How do you get a protein to hold on to a surface that is already comfortable in water? Our site, on human Pyrin domain-containing protein 1, is a patchwork of helices and loops, with charged side chains scattered among nonpolar ones. Every polar group that a binder covers gives up water, and needs something in return.

Here is the target: MGTKREAILKVLENLTPEELKKFKMKLGTVPLREGFERIPRGALGQLDIVDLTDKLVASYYEDYAAELVVAVLRDMRMLEEAARLQRAA

And here is our starting binder, a nanobody of 118 residues: EVQLVESGGGLVQPGGSLTLSCAASGSSISTYNLAWYRQAPGKKRELVAGINSKGSPAYMDSVKGRFTISRDNAKNSVYLQMNSLRAEDTAVYYCAALSPGGSGDSYWGQGTLVTVSS

The two are predicted to dock like this:
Amino acid sequence: MGTKREAILKVLENLTPEELKKFKMKLGTVPLREGFERIPRGALGQLDIVDLTDKLVASYYEDYAAELVVAVLRDMRMLEEAARLQRAA
Amino acid sequence: EVQLVESGGGLVQPGGSLTLSCAASGSSISTYNLAWYRQAPGKKRELVAGINSKGSPAYMDSVKGRFTISRDNAKNSVYLQMNSLRAEDTAVYYCAALSPGGSGDSYWGQGTLVTVSS
């Protein structure tokens, strides 16, 4: 249980349904560090916000999960949300 | 449902090596993603290394090349080999098991102290 998990959850909770759909799409193509496996698109589609947050943390661990969420938000041009997460982490 | 117990911590000189062990009981860890975290005095807990259920490891940059994480599902255990230790590696090290299914369940050990000092 870490503060980065809560920061990720808070940012994702504030996405509109359209923004969340785009976030999941972009997450499927974001570059990954060596050693990490991509979450399949089909696995993402069934997850609500809480389950998505927990899947990210379990798959990428809190530190890297937060980095990935920031990167995806920036790719979506949601720069204030990305900066807020980066500061809270 | 999973209990984790860390061991292997101690006092070591800079440049030295230690192996940390984490023994799991209650249930198999084979489906869990496993990690080592550490917390130094006055600092936030940070990830050190993780190893997923398929055995693929990942490392934070500060330890890459010096630390090796491994898992042995038959012994229900995870290990952290720490080489070329530095004073900044001084911390309490925690073993964690994380559910990959999005249930939010995580299990943590009580920690083992590593002190790197001359």

Residues are numbered sequentially along each chain, without an antibody numbering scheme. The structures and binding effects, however believable, are all computed, and none is measured. At each step we mutate the best design so far, the working design, and compare the result with it.

## Step 1: Position 103

Modeling suggests that, on changing serine 103 to glycine, the binder keeps about the same affinity. This position lies in CDR3, the third of its binding loops. The starting design has no reliable placement on the target, and removing this small side chain doesn't give it one. We keep serine.

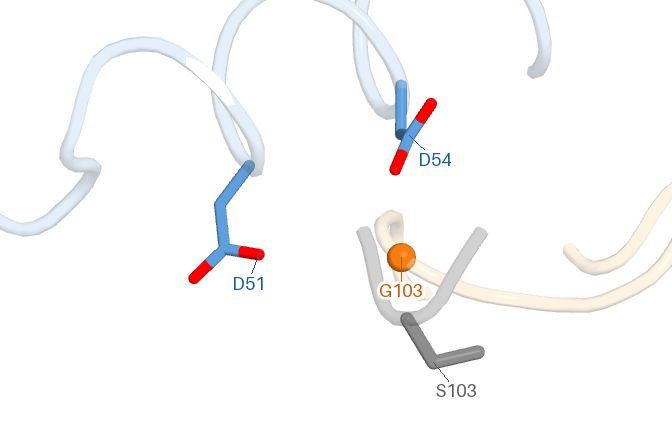
Serine 103 to glycine, with the old side chain in gray, the new residue in orange, and target Asp51 and Asp54 in blue. The close-ups each come from a single predicted structure, whose polar contacts are dashed; a bond that most other predictions lack is treated as absent in the text.

## Step 2: Positions 34 and 98

Now, when it comes to leucine 34 to isoleucine with leucine 98 to methionine, predicted binding gets better. The binder settles into a definite position. In CDR3, Met98 rests against target Ala58 and Tyr61, while in CDR1, Ile34 just grazes that tyrosine. A flexible, nonpolar methionine plausibly suits a methyl group and an aromatic ring, but we can't divide the credit. Both mutations go forward.

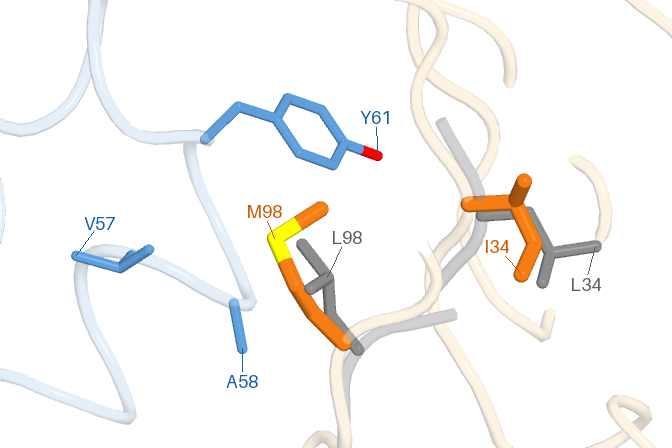
Leucine 34 to isoleucine and leucine 98 to methionine, with target Val57, Ala58 and Tyr61.

## Step 3: Position 58

It seems that alanine 58 to glutamine, placed in the working design, is unfavorable to predicted binding. The binder's Ala58, in CDR2, sits against target Gly35 and Phe36. With glutamine, the complex becomes uncertain. Perhaps a longer, polar side chain doesn't fit against that loop in this arrangement. Alanine stays.

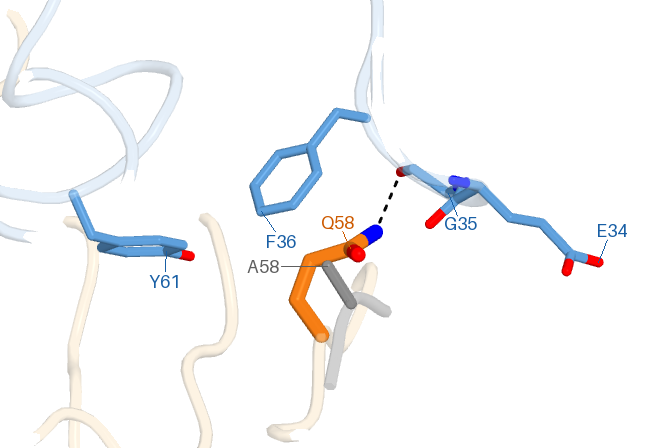
Alanine 58 to glutamine, with target Glu34, Gly35, Phe36 and Tyr61.

## Step 4: Position 57

If we change proline 57 to asparagine, affinity is expected to decrease. The proline only brushes target Gly35, yet without it the binder has no dependable placement. Since proline restricts the backbone, its value may lie in shaping CDR2. We keep it.

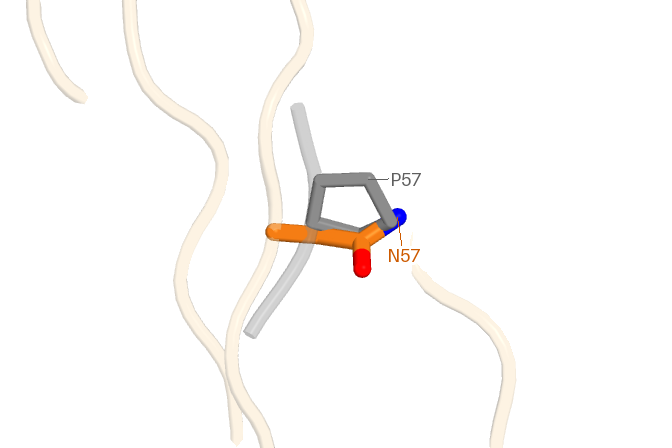
Proline 57 to asparagine, with the old binder laid onto the new pose and no target residue near enough to draw.

## Step 5: Positions 52, 58 and 98

Here's the takeaway for asparagine 52 to threonine, alanine 58 to glutamine and methionine 98 to leucine together: predicted binding improves. In CDR2, Asn52 only skims target Glu37 and Tyr61, whereas Thr52 hydrogen-bonds to the backbone of target Gly35 and leans on Phe36. Threonine's hydroxyl and methyl suit that double job. Binder Gln58 also meets Phe36, and Leu98 keeps methionine's partners.

The whole binder shifts. Its Ile34 gains a backbone hydrogen bond to target Tyr61, while hydrogen bonds from its Tyr37, Leu47 and Ser56 are lost. Notice that glutamine 58, unfavorable alone, now belongs to a favorable combination, so context appears to matter. We carry all three forward without crediting any one.

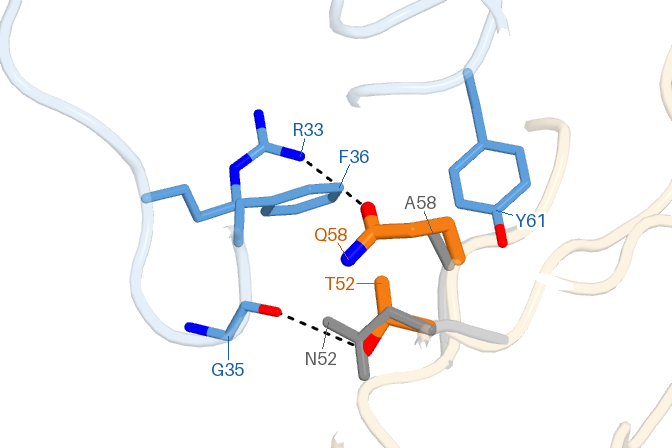
Asparagine 52 to threonine and alanine 58 to glutamine, with the old binder laid onto the new pose beside target Arg33, Gly35, Phe36 and Tyr61.

## Step 6: Position 99

Modeling suggests that, with serine 99 to glutamate, the binder retains its affinity. Either residue makes only glancing contact with target Ala58. Elsewhere, binder Lys44 reaches the target's first residues, while binder Lys54 loses a salt bridge to target Glu37. Those changes may offset each other, and serine stays.

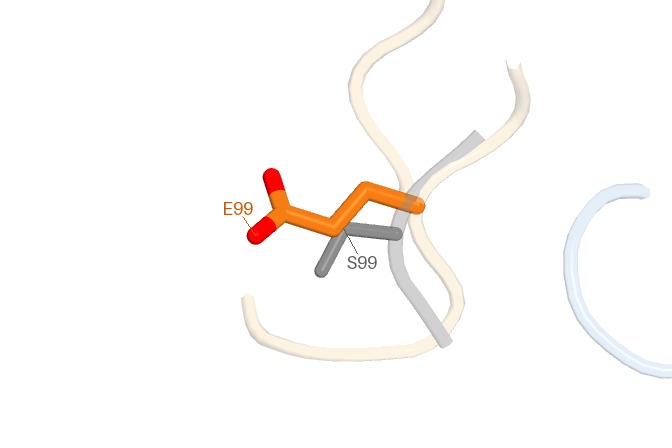
Serine 99 to glutamate, with no target residue close enough to draw.

## Step 7: Position 50

When it comes to glycine 50 to methionine, predicted binding gets far worse. This CDR2 glycine lightly touches target Tyr61, and methionine leaves no convincing complex. The likely reason is crowding: having no side chain here may be what leaves room for the tyrosine ring. We keep glycine.

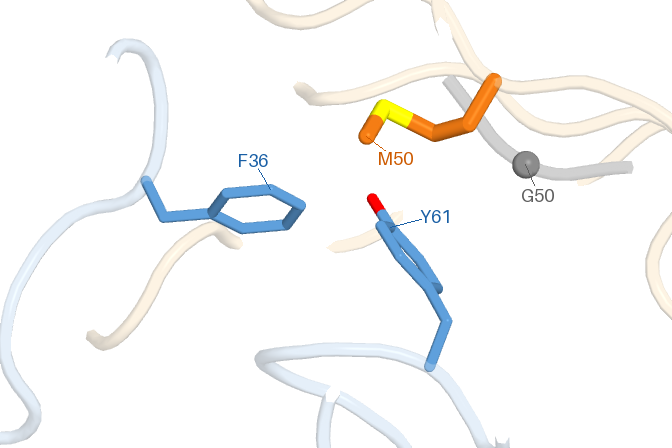
Glycine 50 to methionine, with target Phe36 and Tyr61.

## Step 8: Position 58

It seems that glutamine 58 to asparagine is highly unfavorable to modeled binding. Glutamine lies against target Phe36, and with asparagine the binder can't be placed reliably. Both carry an amide, but asparagine is one methylene shorter, which suggests that reach matters in this arrangement. Glutamine remains.

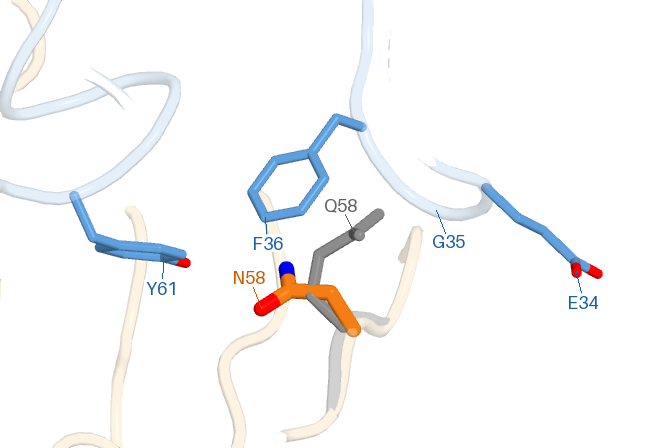
Glutamine 58 to asparagine, with the old binder laid onto the new pose beside target Glu34, Gly35, Phe36 and Tyr61.

## Step 9: Position 34

If we return isoleucine 34 to leucine, affinity is expected to increase. Both residues hydrogen-bond through their backbone to target Tyr61, and the neighboring binder Ala35 actually loses contact with that tyrosine, so the contacts don't explain the gain. Leucine goes forward, and both mutations from step 2 have now been undone.

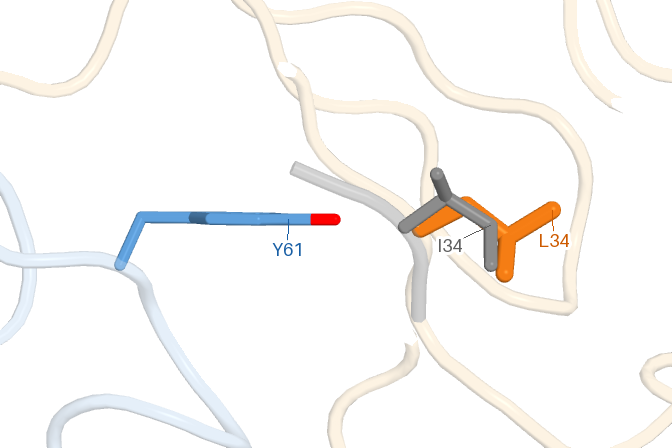
Isoleucine 34 to leucine, with target Tyr61.

## Step 10: Position 100

Here's the takeaway for proline 100 to tyrosine: predicted binding probably deteriorates. This CDR3 proline grazes target Lys55, Ala58 and Ser59. Tyrosine hydrogen-bonds to target Glu37 and presses against both it and Ser59. Other contacts appear elsewhere, though binder Ser56 loses its packing against target Gly35. Added contacts evidently don't guarantee a better design, and we keep proline.

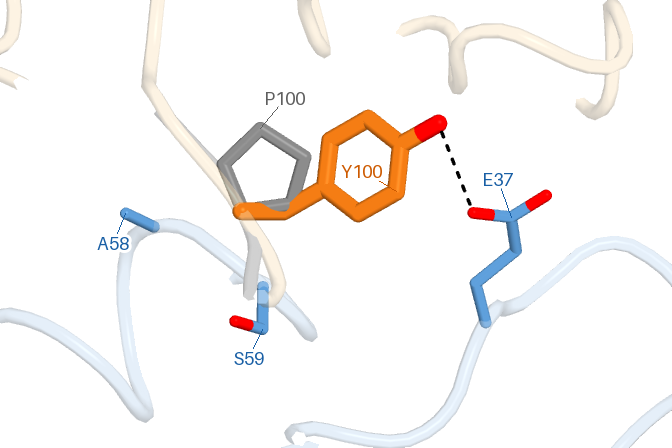
Proline 100 to tyrosine, with target Glu37, Ala58 and Ser59.

## Step 11: Position 102

Modeling suggests that glycine 102 to glutamate leaves affinity about the same. Glycine skims target Lys55, while glutamate lies along target Pro40, Gly42 and Ala43. Among other rearrangements, the binder's framework Tyr37 loses its hydrogen bond and packing with target Glu62. This looks like one foothold traded for another, so glycine stays.

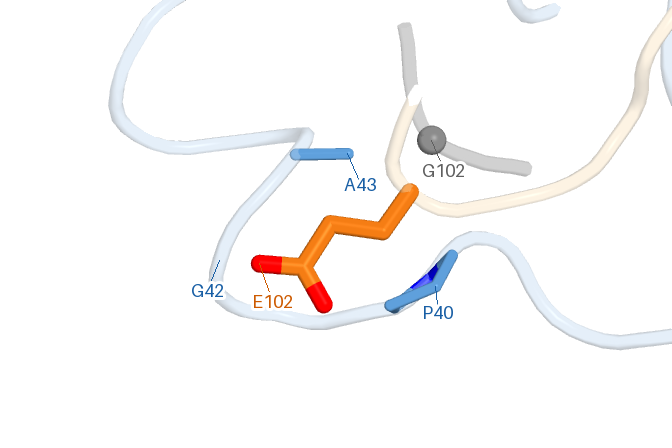
Glycine 102 to glutamate, with target Pro40, Gly42 and Ala43.

## Step 12: Position 100

Now, for proline 100 to threonine, predicted binding stays about where it was. In place of proline's light contacts, threonine makes a backbone hydrogen bond to target Lys55. Packing is reshuffled elsewhere, with binder Leu98 slipping off target Tyr61, and the gains and losses may cancel. The working design keeps proline.

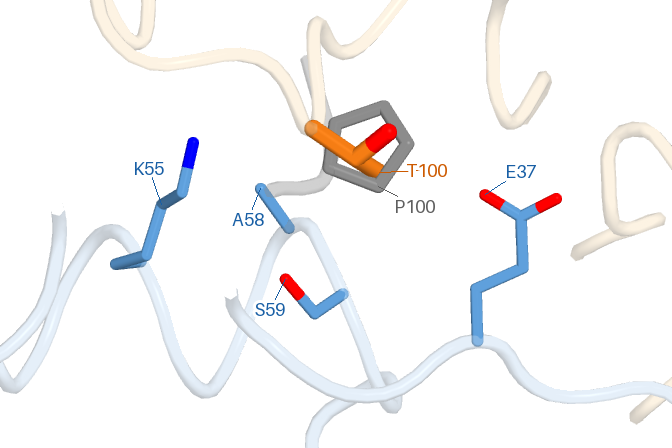
Proline 100 to threonine, with target Glu37, Lys55, Ala58 and Ser59.

## Step 13: Position 106

It seems that serine 106 to aspartate is favorable to predicted binding. Serine has no consistent partner on the target, and aspartate only just reaches target Ala58. Elsewhere, binder Asn33 gains packing against target Tyr61, and binder Lys44 against target Glu6. The benefit may therefore be indirect, perhaps through how CDR3 sits. Aspartate joins the working design.

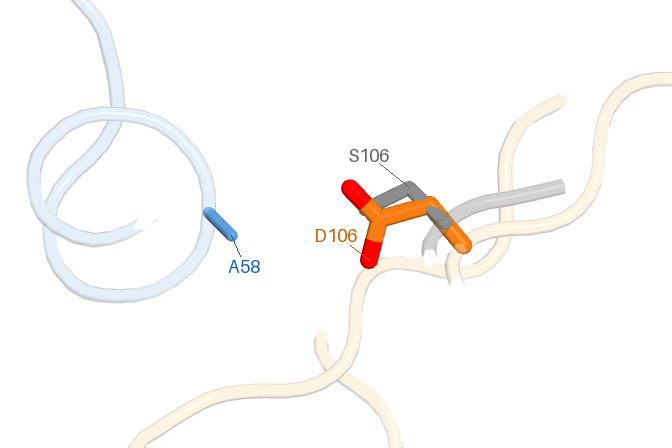
Serine 106 to aspartate, with target Ala58.

## Step 14: Position 99

If we change serine 99 to glycine, affinity is expected to fall sharply. In the working design, Ser99 now makes a backbone hydrogen bond to target Lys55, and with glycine no clear binding arrangement emerges. Glycine could make that same bond, and glutamate is tolerated in step 6, so the trouble may be excess backbone freedom. We keep serine.

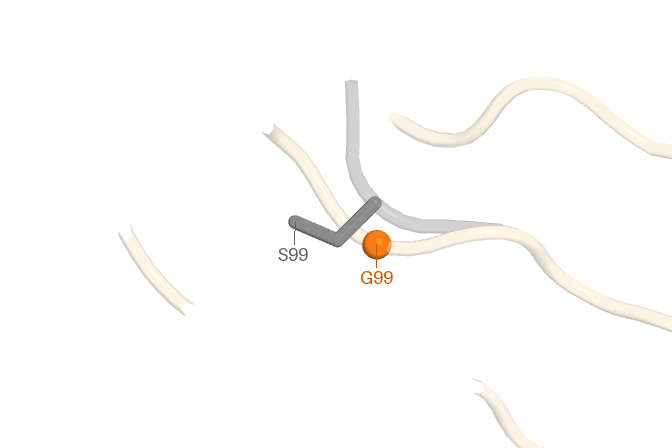
Serine 99 to glycine, with the old binder laid onto the new pose and no target residue near enough to draw.

## Step 15: Position 56

Here's the takeaway for serine 56 to valine: predicted binding improves slightly. This CDR2 serine rests on target Gly35, whereas valine lightly touches both Glu34 and Gly35. The contacts offer little explanation, though a branched side chain might steady the binder's loop. Valine goes forward.

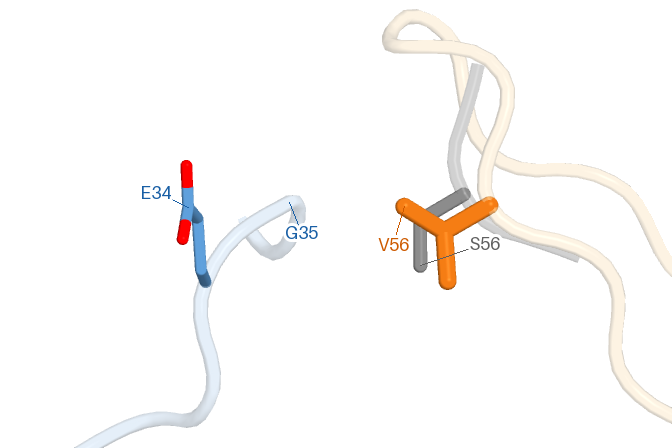
Serine 56 to valine, with target Glu34 and Gly35.

## Step 16: Position 101

Modeling suggests that, on changing glycine 101 to asparagine, the binder loses a great deal of affinity. Glycine's backbone hydrogen bond to target Ser59 gives way to asparagine's contact with target Pro40. Binder Asn33 comes off target Tyr61, binder Tyr37 lets go of target Glu62, and binder Asp61 ends up near target Asp63, negative against negative. A side chain here appears to disturb the wider interface, despite some new packing by binder Val56. Glycine stays.

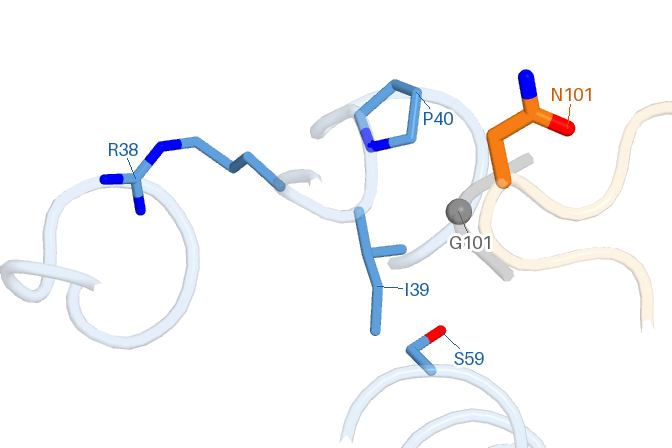
Glycine 101 to asparagine, with target Arg38, Ile39, Pro40 and Ser59.

## Step 17: Positions 33 and 99

When it comes to asparagine 33 to lysine with serine 99 to glutamine, predicted binding gets far worse. In CDR1, Asn33 hydrogen-bonds to the backbone of target Ala58 and Ser59 and lies against Tyr61, while the binder's Ser99 backbone bonds to target Lys55. The double mutant has no trustworthy placement. Lysine may be a poor substitute for a compact amide, but we can't separate the two mutations. Neither is kept.

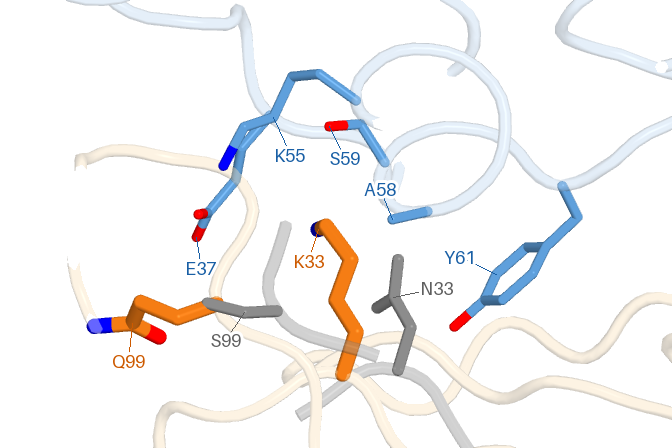
Asparagine 33 to lysine and serine 99 to glutamine, with target Glu37, Lys55, Ala58, Ser59 and Tyr61.

## What this target wants

Our best design overall is the one from step 15: EVQLVESGGGLVQPGGSLTLSCAASGSSISTYNLAWYRQAPGKKRELVAGITSKGVPQYMDSVKGRFTISRDNAKNSVYLQMNSLRAEDTAVYYCAALSPGGSGDDYWGQGTLVTVSS

It carries asparagine 52 to threonine, serine 56 to valine, alanine 58 to glutamine and serine 106 to aspartate. Its predicted binding is far better than the start's, with moderate confidence in the modeled interface.

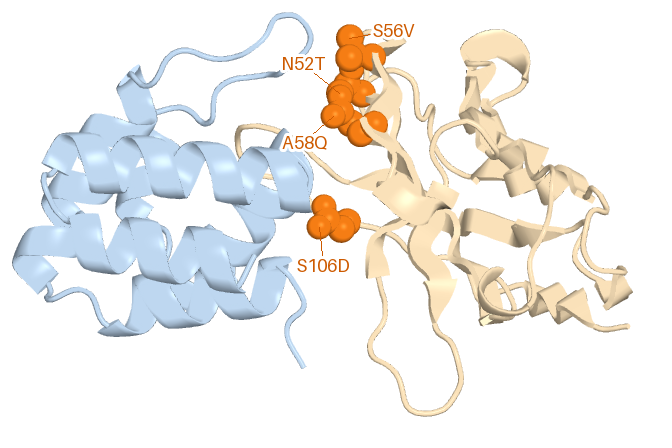
The whole final complex, with the target in pale blue, the binder in pale orange, and side chains that differ from the start as orange spheres.

The predictions favor a binder that surrounds target Tyr61. Binder Asn33, Leu47, Gln58 and Leu98 pack against it, and the backbones of Leu34 and Ile51 supply hydrogen bonds. Leucine is preferred to isoleucine at 34, and glycine at 50 appears to leave the ring room. For the target loop at Gly35 and Phe36, the favored combination is a small hydrogen-bonding threonine at binder position 52 and glutamine's reach at 58, with a slight preference for valine at 56.

Along target Lys55 to Ser59, CDR3 works largely through backbone hydrogen bonds, from Ser99, Gly101 and Gly102. The predictions favor a side chain at 99, none at 101, and aspartate at 106, with some latitude at 100 and 102. The framework takes part too, pairing Tyr37 with target Glu62 and forming a salt bridge from Lys44 to target Glu6.

What the predictions discourage is bulk at binder position 50, asparagine at 57, 58 or 101, glycine at 99, lysine at 33 combined with glutamine at 99, and probably tyrosine at 100. On this surface, they favor loops that fit closely and keep their backbone hydrogen bonds within reach.